# Minibinder variants against an alphaproteobacterial acylphosphatase

The target was an acylphosphatase from Alphaproteobacteria, an enzyme that hydrolyzes acyl phosphates. The site consisted mainly of loops, together with part of a helix and nearby strand residues.

Target sequence: MSKLSRRYFVTGRVQGVGYRYWATTRAKALNLVGWVRNRRDGRVEILAYGEKSDLDSLGQDLHAGPEAAQVDAVEEGPVTPEEAELAAGATKFSQTPTL

The binder was a 94-residue minibinder that met this site with its second and third helices.

Starting sequence: SLEIEKARLAKLKAQYKIAQAWLKEIVGAAPKDNAFIQKVIRIFAEFLEDHEVALKKFEKTGDEDDYEDGVFLYFDMKEIYESVLKQVEELKAQ

Here is the predicted structure of the unmutated complex.
Amino acid sequence: MSKLSRRYFVTGRVQGVGYRYWATTRAKALNLVGWVRNRRDGRVEILAYGEKSDLDSLGQDLHAGPEAAQVDAVEEGPVTPEEAELAAGATKFSQTPTL
Amino acid sequence: SLEIEKARLAKLKAQYKIAQAWLKEIVGAAPKDNAFIQKVIRIFAEFLEDHEVALKKFEKTGDEDDYEDGVFLYFDMKEIYESVLKQVEELKAQ
Repeated sequence: MSKLSRRYFVTGRVQGVGYRYWATTRAKALNLVGWVRNRRDGRVEILAYGEKSDLDSLGQDLHAGPEAAQVDAVEEGPVTPEEAELAAGATKFSQTPTL
Repeated sequence: SLEIEKARLAKLKAQYKIAQAWLKEIVGAAPKDNAFIQKVIRIFAEFLEDHEVALKKFEKTGDEDDYEDGVFLYFDMKEIYESVLKQVEELKAQ
């Protein structure tokens, strides 16, 4: 099975509740690499690279979040070829600065 | 190098002490009948325990991943701390 890159946007009460570390922990457990960050519009953004089944599992897990999170939506977003190449070169799953 | 590991360990220890003080502050300031705030304080407390685990692992291993786990936990705890203080201030203004 081939690996791919996938972008998720998480909407809801998802900042200030420990979501980024929670998501990092889930992605690492699924052997995914990439990153998570807050967006200034209040969303949490994830770019992940790995097996399709693991990416699908991450997408499902993102609907839960930590206890205080209130997730309204998890939406898949576009990934440019340049972003996909950068994600494929990642060696860990990390947090990046807010945009 | 041993100097870098010493500096990283000192940083994690300082972060742990700061986060302990943050927890004490938000527990004392937050209304006990606010379910959302109490949930995020519980998450903070769990992260503080995880930070101590990461710190102790790094002390034994020198592993960059253990150091990074601690640093990530610290910044998520900082976000929670700032969010709780903001919410408490907003409640006082009502």

All structures and changes in binding described here were predicted by computation, and none was observed experimentally. Each variant was made from the running best, initially the starting design, and only replacements that improved on it were carried forward.

1. Glu64→Asp shortened a side chain in binder helix 3 that formed a salt bridge with target Lys92. Predicted binding held about steady. Asp64 hardly reached Lys92, and binder Asp65 also lost its bridge to that lysine, which suggested that neither pairing contributed much.

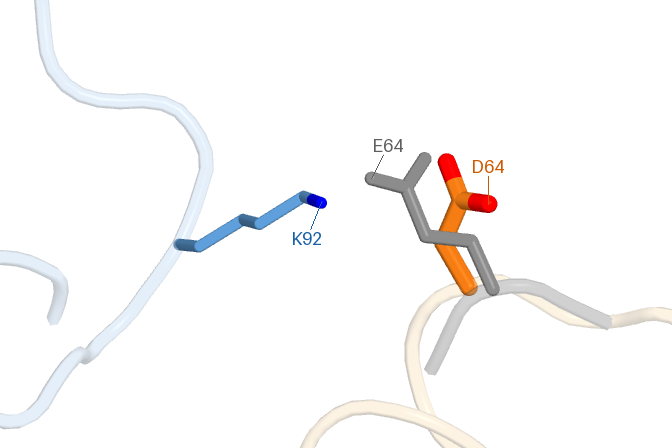
Glu64→Asp beside target Lys92, with the old side chain in gray, the new one in orange and the target residue in blue. Throughout, dashed lines are the polar contacts of just the one model drawn; the description keeps to bonds found in a majority of the models.

2. Asp76→Tyr replaced a helix 3 residue that lay against target Arg20 and Tyr21, formed a salt bridge with Arg20, and hydrogen-bonded to Gln95 and the Tyr21 backbone. Relative to the running best, it was predicted to strongly disfavor complex formation. No reliable model of the complex emerged. A bulky, neutral ring probably could not stand in for a small carboxylate with so many polar partners.

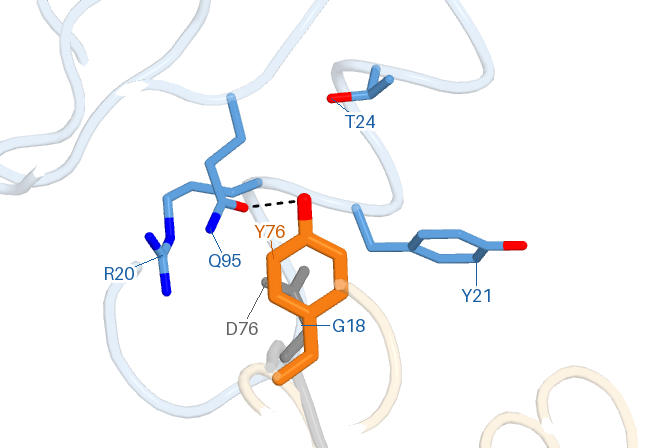
Asp76→Tyr with target Gly18, Arg20, Tyr21, Thr24 and Gln95.

3. Lys39→Leu removed a positive charge from helix 2, where the lysine rested on target Glu67 and Ala68. Predicted affinity stood below that of the running best. Leucine kept both contacts, so the cost may have come from losing a general attraction to the acidic Glu67.

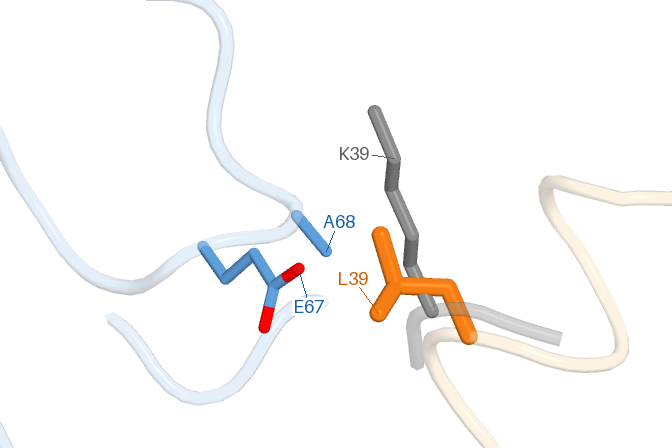
Lys39→Leu with target Glu67 and Ala68.

4. Arg42→Glu reversed the charge of a helix 2 residue salt-bridged to target Glu67. This variant was expected to bind less avidly than the running best. Glu42 found no lasting contact, and binder Lys39 took up a bridge to Glu67. That apparently did not offset losing the arginine and placing one acid near another.

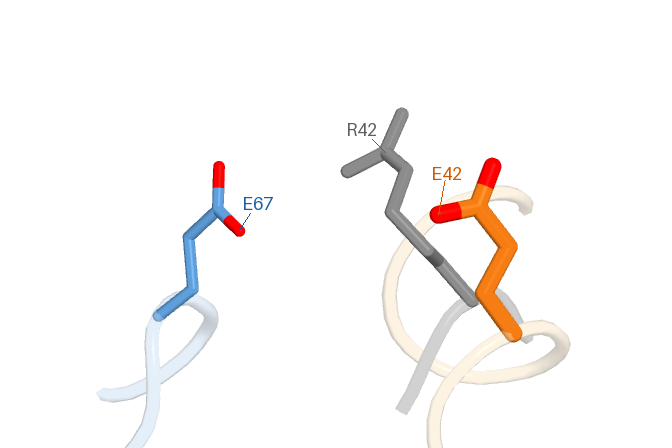
Arg42→Glu with target Glu67.

5. Ser83→Gln lengthened a helix 3 residue that only grazed target Gly16. In terms of predicted binding, it was neither a clear gain nor a clear loss. Gln83 settled against Gly16 while binder Gln87 lost its hydrogen bond to target Arg13, possibly an even trade.

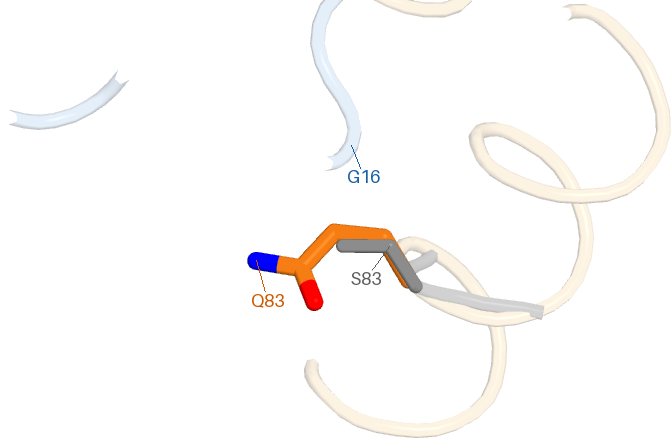
Ser83→Gln with target Gly16.

6. Glu64→Thr put a neutral residue in place of the acid paired with target Lys92. Modelled binding stayed much the same. Thr64 made only marginal contact with the lysine, again suggesting a dispensable bridge, perhaps because binder Glu68 also paired with Lys92.

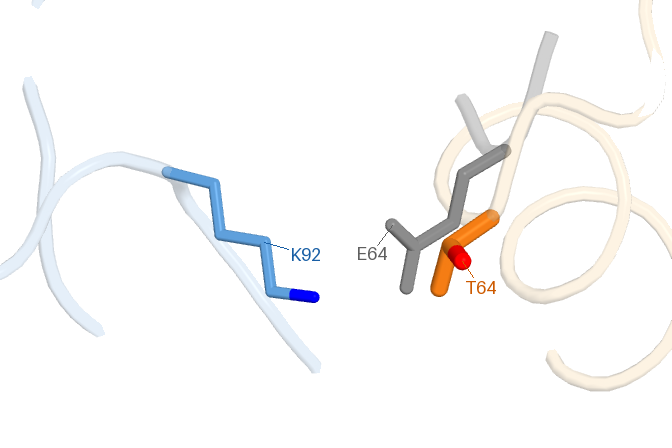
Glu64→Thr with target Lys92.

7. Phe72→Thr exchanged a helix 3 ring lying on target Ser94 and Gln95 for a small, branched side chain. In the model, it seemed to disfavor complex formation. Thr72 retained only Gln95, binder Asp76 lost its packing and hydrogen bond with target Tyr21, and binder Val40 came off target Val17. These indirect losses may have explained the decline.

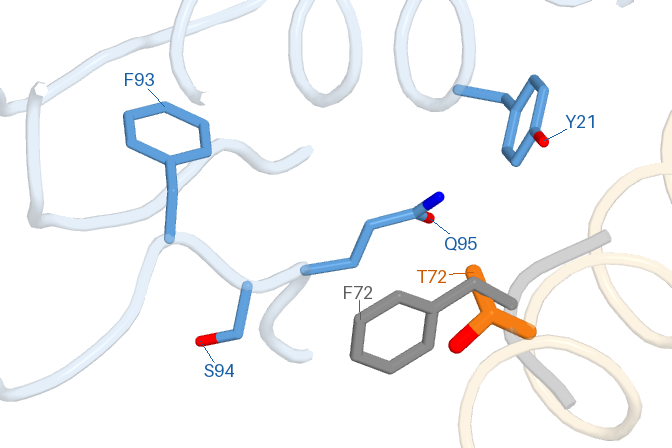
Phe72→Thr with target Tyr21, Phe93, Ser94 and Gln95.

8. Phe72→Leu replaced the same ring, next to target Ser94 and Gln95, with an aliphatic group. Computed affinity fell below that of the running best. Leu72 contacted target Tyr21 and Gln95, while binder Asp65 lost its bridge to target Lys92. Hydrophobic character alone was apparently not enough here.

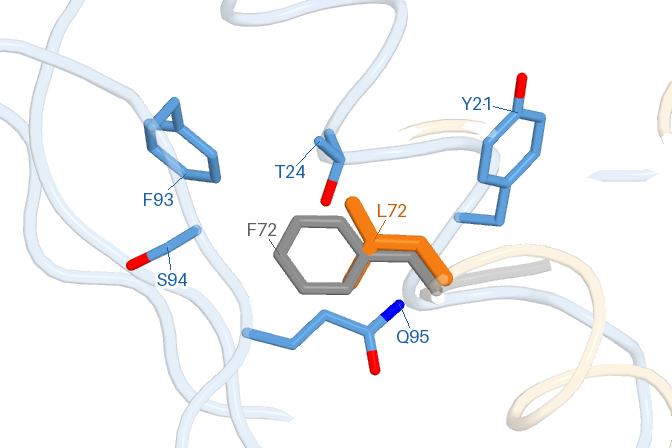
Phe72→Leu with target Tyr21, Thr24, Phe93, Ser94 and Gln95.

9. Phe72→Asp introduced a short acid where the ring had met target Ser94 and Gln95. This variant was expected to bind more avidly, and it became the running best. Asp72 kept the Gln95 contact, and binder Asp69 left its salt bridge with target Lys28 to lie against and hydrogen-bond to target Tyr21. That rearrangement may have supplied the gain, since smaller size had not helped with threonine or leucine.

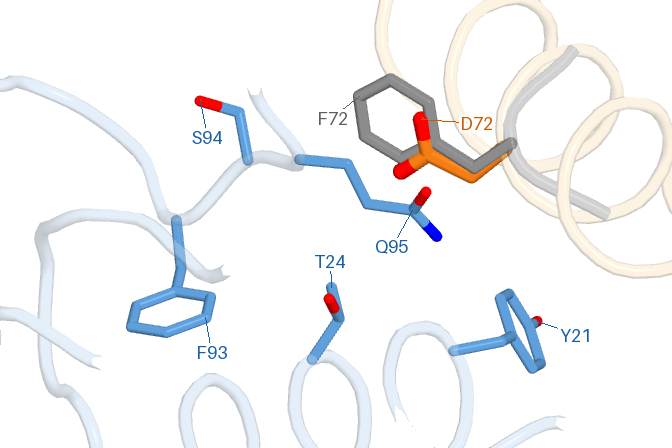
Phe72→Asp with target Tyr21, Thr24, Phe93, Ser94 and Gln95.

10. Ile80→Thr placed a smaller, polar residue at a helix 3 position packed against target Val17. For predicted binding, it was a large step backward. Thr80 only skimmed target Gly16, Val17 and Gly18, and binder Val40 also lost Val17. Binder Asp69 returned from target Tyr21 to Lys28. New contacts from binder Asp50 and Ser83 apparently could not replace the hydrophobic cover on Val17.

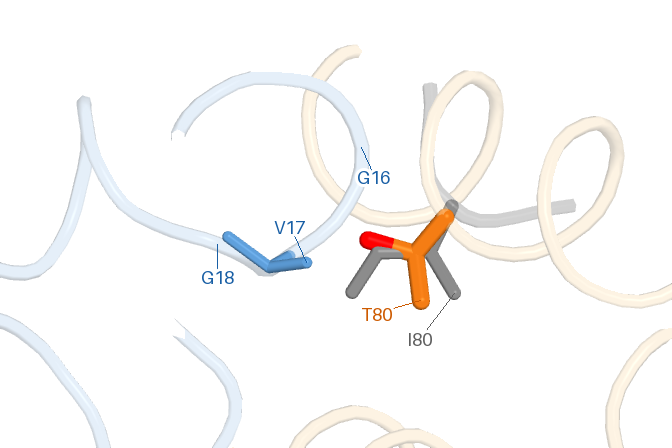
Ile80→Thr with target Gly16, Val17 and Gly18.

11. Ile43→Phe enlarged a helix 2 residue that sat against target Ala68. Predicted binding worsened sharply. The binder could not be placed on the target with confidence, so no contacts explained the result, although the ring may have been too large for the space.

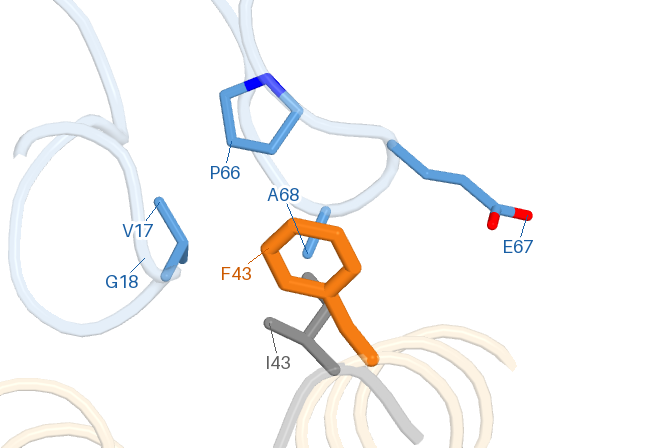
Ile43→Phe with target Val17, Gly18, Pro66, Glu67 and Ala68.

12. Lys39→Leu again removed the lysine on target Glu67 and Ala68, now in a binder carrying Asp72. It was computed to strongly disfavor complex formation. Leucine held both contacts, but binder Phe36 lost target Ala68, while binder Asp76 gained target Gly18. Losses in both backgrounds pointed to a role for the positive charge, though the contacts did not clearly explain the larger penalty.

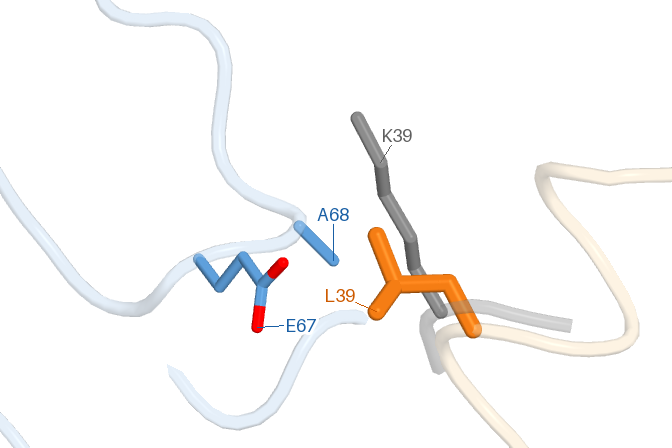
Lys39→Leu beside target Glu67 and Ala68.

13. Ile80→Val trimmed one carbon from the side chain covering target Val17. Predicted affinity stood far below that of the running best. Like threonine, valine scarcely reached target Gly16 through Gly18. Binder Val40 again lost Val17, and binder Asp69 moved to target Lys28 as binder Asp50 engaged target Tyr21. Because valine is nonpolar, the shared problem was probably insufficient reach.

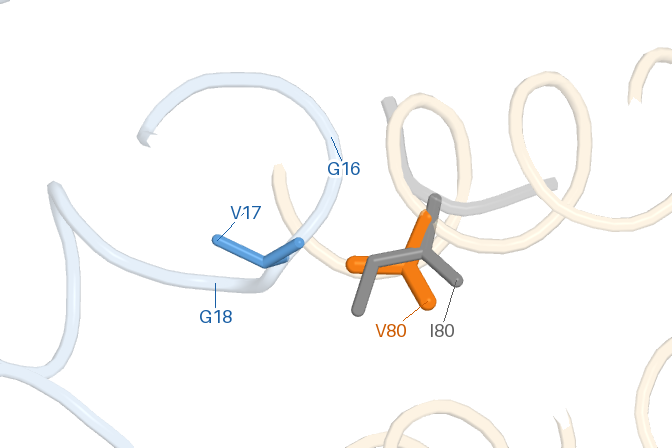
Ile80→Val with target Gly16, Val17 and Gly18.

14. Ile43→Ala cut the side chain on target Ala68 back to a methyl group. This binder was expected to bind less avidly than the running best. Ala43 had no persistent partner, binder Asp69 traded target Tyr21 for Lys28, and binder Asp76 lost its packing against target Arg20. Alanine likely left the space underfilled.

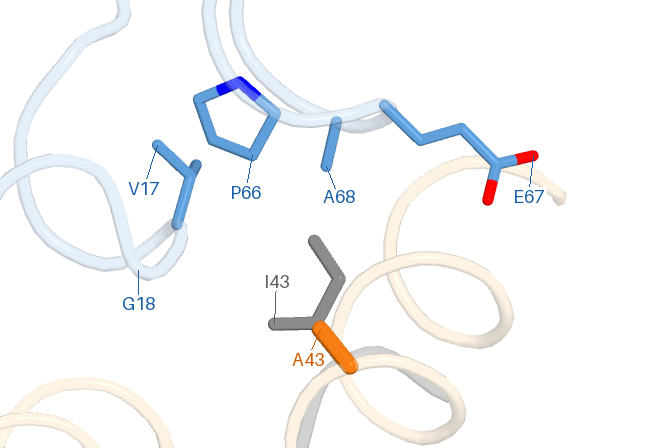
Ile43→Ala with target Val17, Gly18, Pro66, Glu67 and Ala68.

15. Val40→Gln put a longer, polar side chain at a helix 2 position touching target Val17. In terms of predicted binding, it was an improvement, and it joined Asp72 in the running best. Gln40 exchanged the Val17 contact for a hydrogen bond to the backbone of target Gly16. Its amide plausibly satisfied a polar group in the loop, which valine could not do.

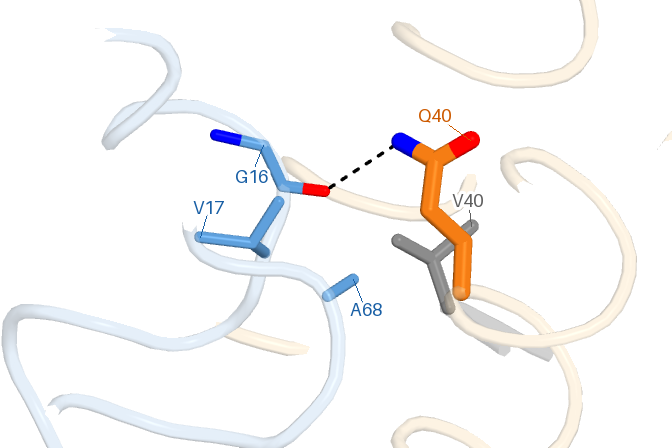
Val40→Gln with target Gly16, Val17 and Ala68.

16. Phe75→Trp enlarged a helix 3 ring that only brushed target Arg20. Modelled binding held, and the running best kept phenylalanine. Trp75 made just glancing contact with target Arg20 and Gln95, so the position probably lay too far out for added bulk to matter.

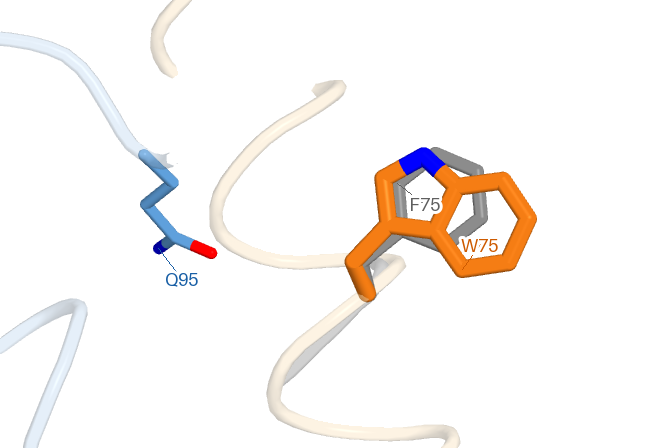
Phe75→Trp with target Gln95.

17. Ile43→Val shortened a residue that by then lay against both target Val17 and Ala68. Relative to the running best, it was predicted to favor complex formation, and it was kept. Val43 rested on target Pro66 and Glu67 instead. Taken with the phenylalanine and alanine variants, this suggested that the loop suited a compact, branched side chain.

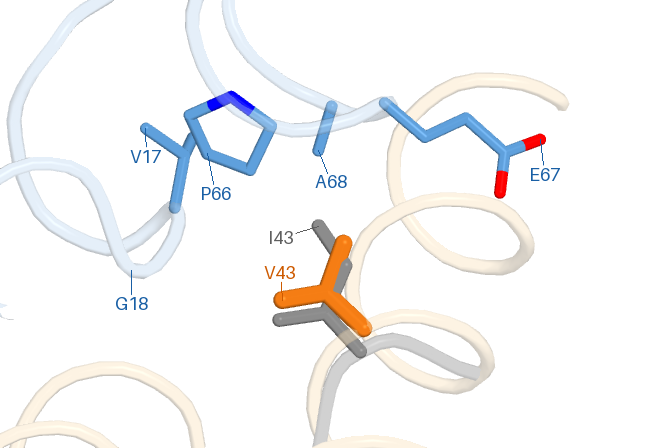
Ile43→Val with target Val17, Gly18, Pro66, Glu67 and Ala68.

The best design overall was variant 17, which combined Val40→Gln, Ile43→Val and Phe72→Asp. It was predicted to bind far better than the starting design, and its interface was modelled with confidence.

Final sequence: SLEIEKARLAKLKAQYKIAQAWLKEIVGAAPKDNAFIQKQIRVFAEFLEDHEVALKKFEKTGDEDDYEDGVDLYFDMKEIYESVLKQVEELKAQ

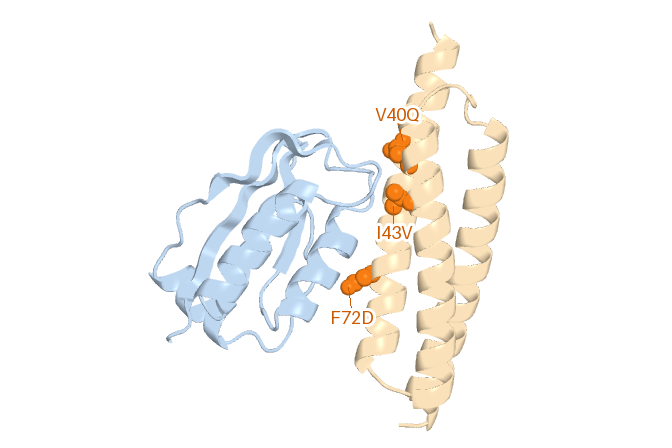
The final complex, with the target in pale blue, the binder in pale orange and the side chains that differ from the start as orange spheres.

In binder helix 3, the predictions favored a small acid at position 76, facing target Arg20, Tyr21 and Gln95, and the full length of isoleucine at 80, against target Val17. At 72 they preferred aspartate to phenylalanine, leucine or threonine. In helix 2, they favored glutamine at 40 for the target Gly16 backbone, valine at 43, and positive charges at 39 and 42 near target Glu67.

Several untested binder residues also formed the modelled interface. Phe36 covered target Arg13, Val17 and Ala68, binder Phe47 and Leu73 lay against target Tyr21, and binder Glu79 made polar contacts with target Gly16, Arg20 and Asn38. The replacements tried at binder positions 64, 75 and 83 made little predicted difference. The predictions argued against aromatic bulk at 43 or 76, alanine at 43, shorter side chains at 80, and removing the charge at 39 or reversing it at 42.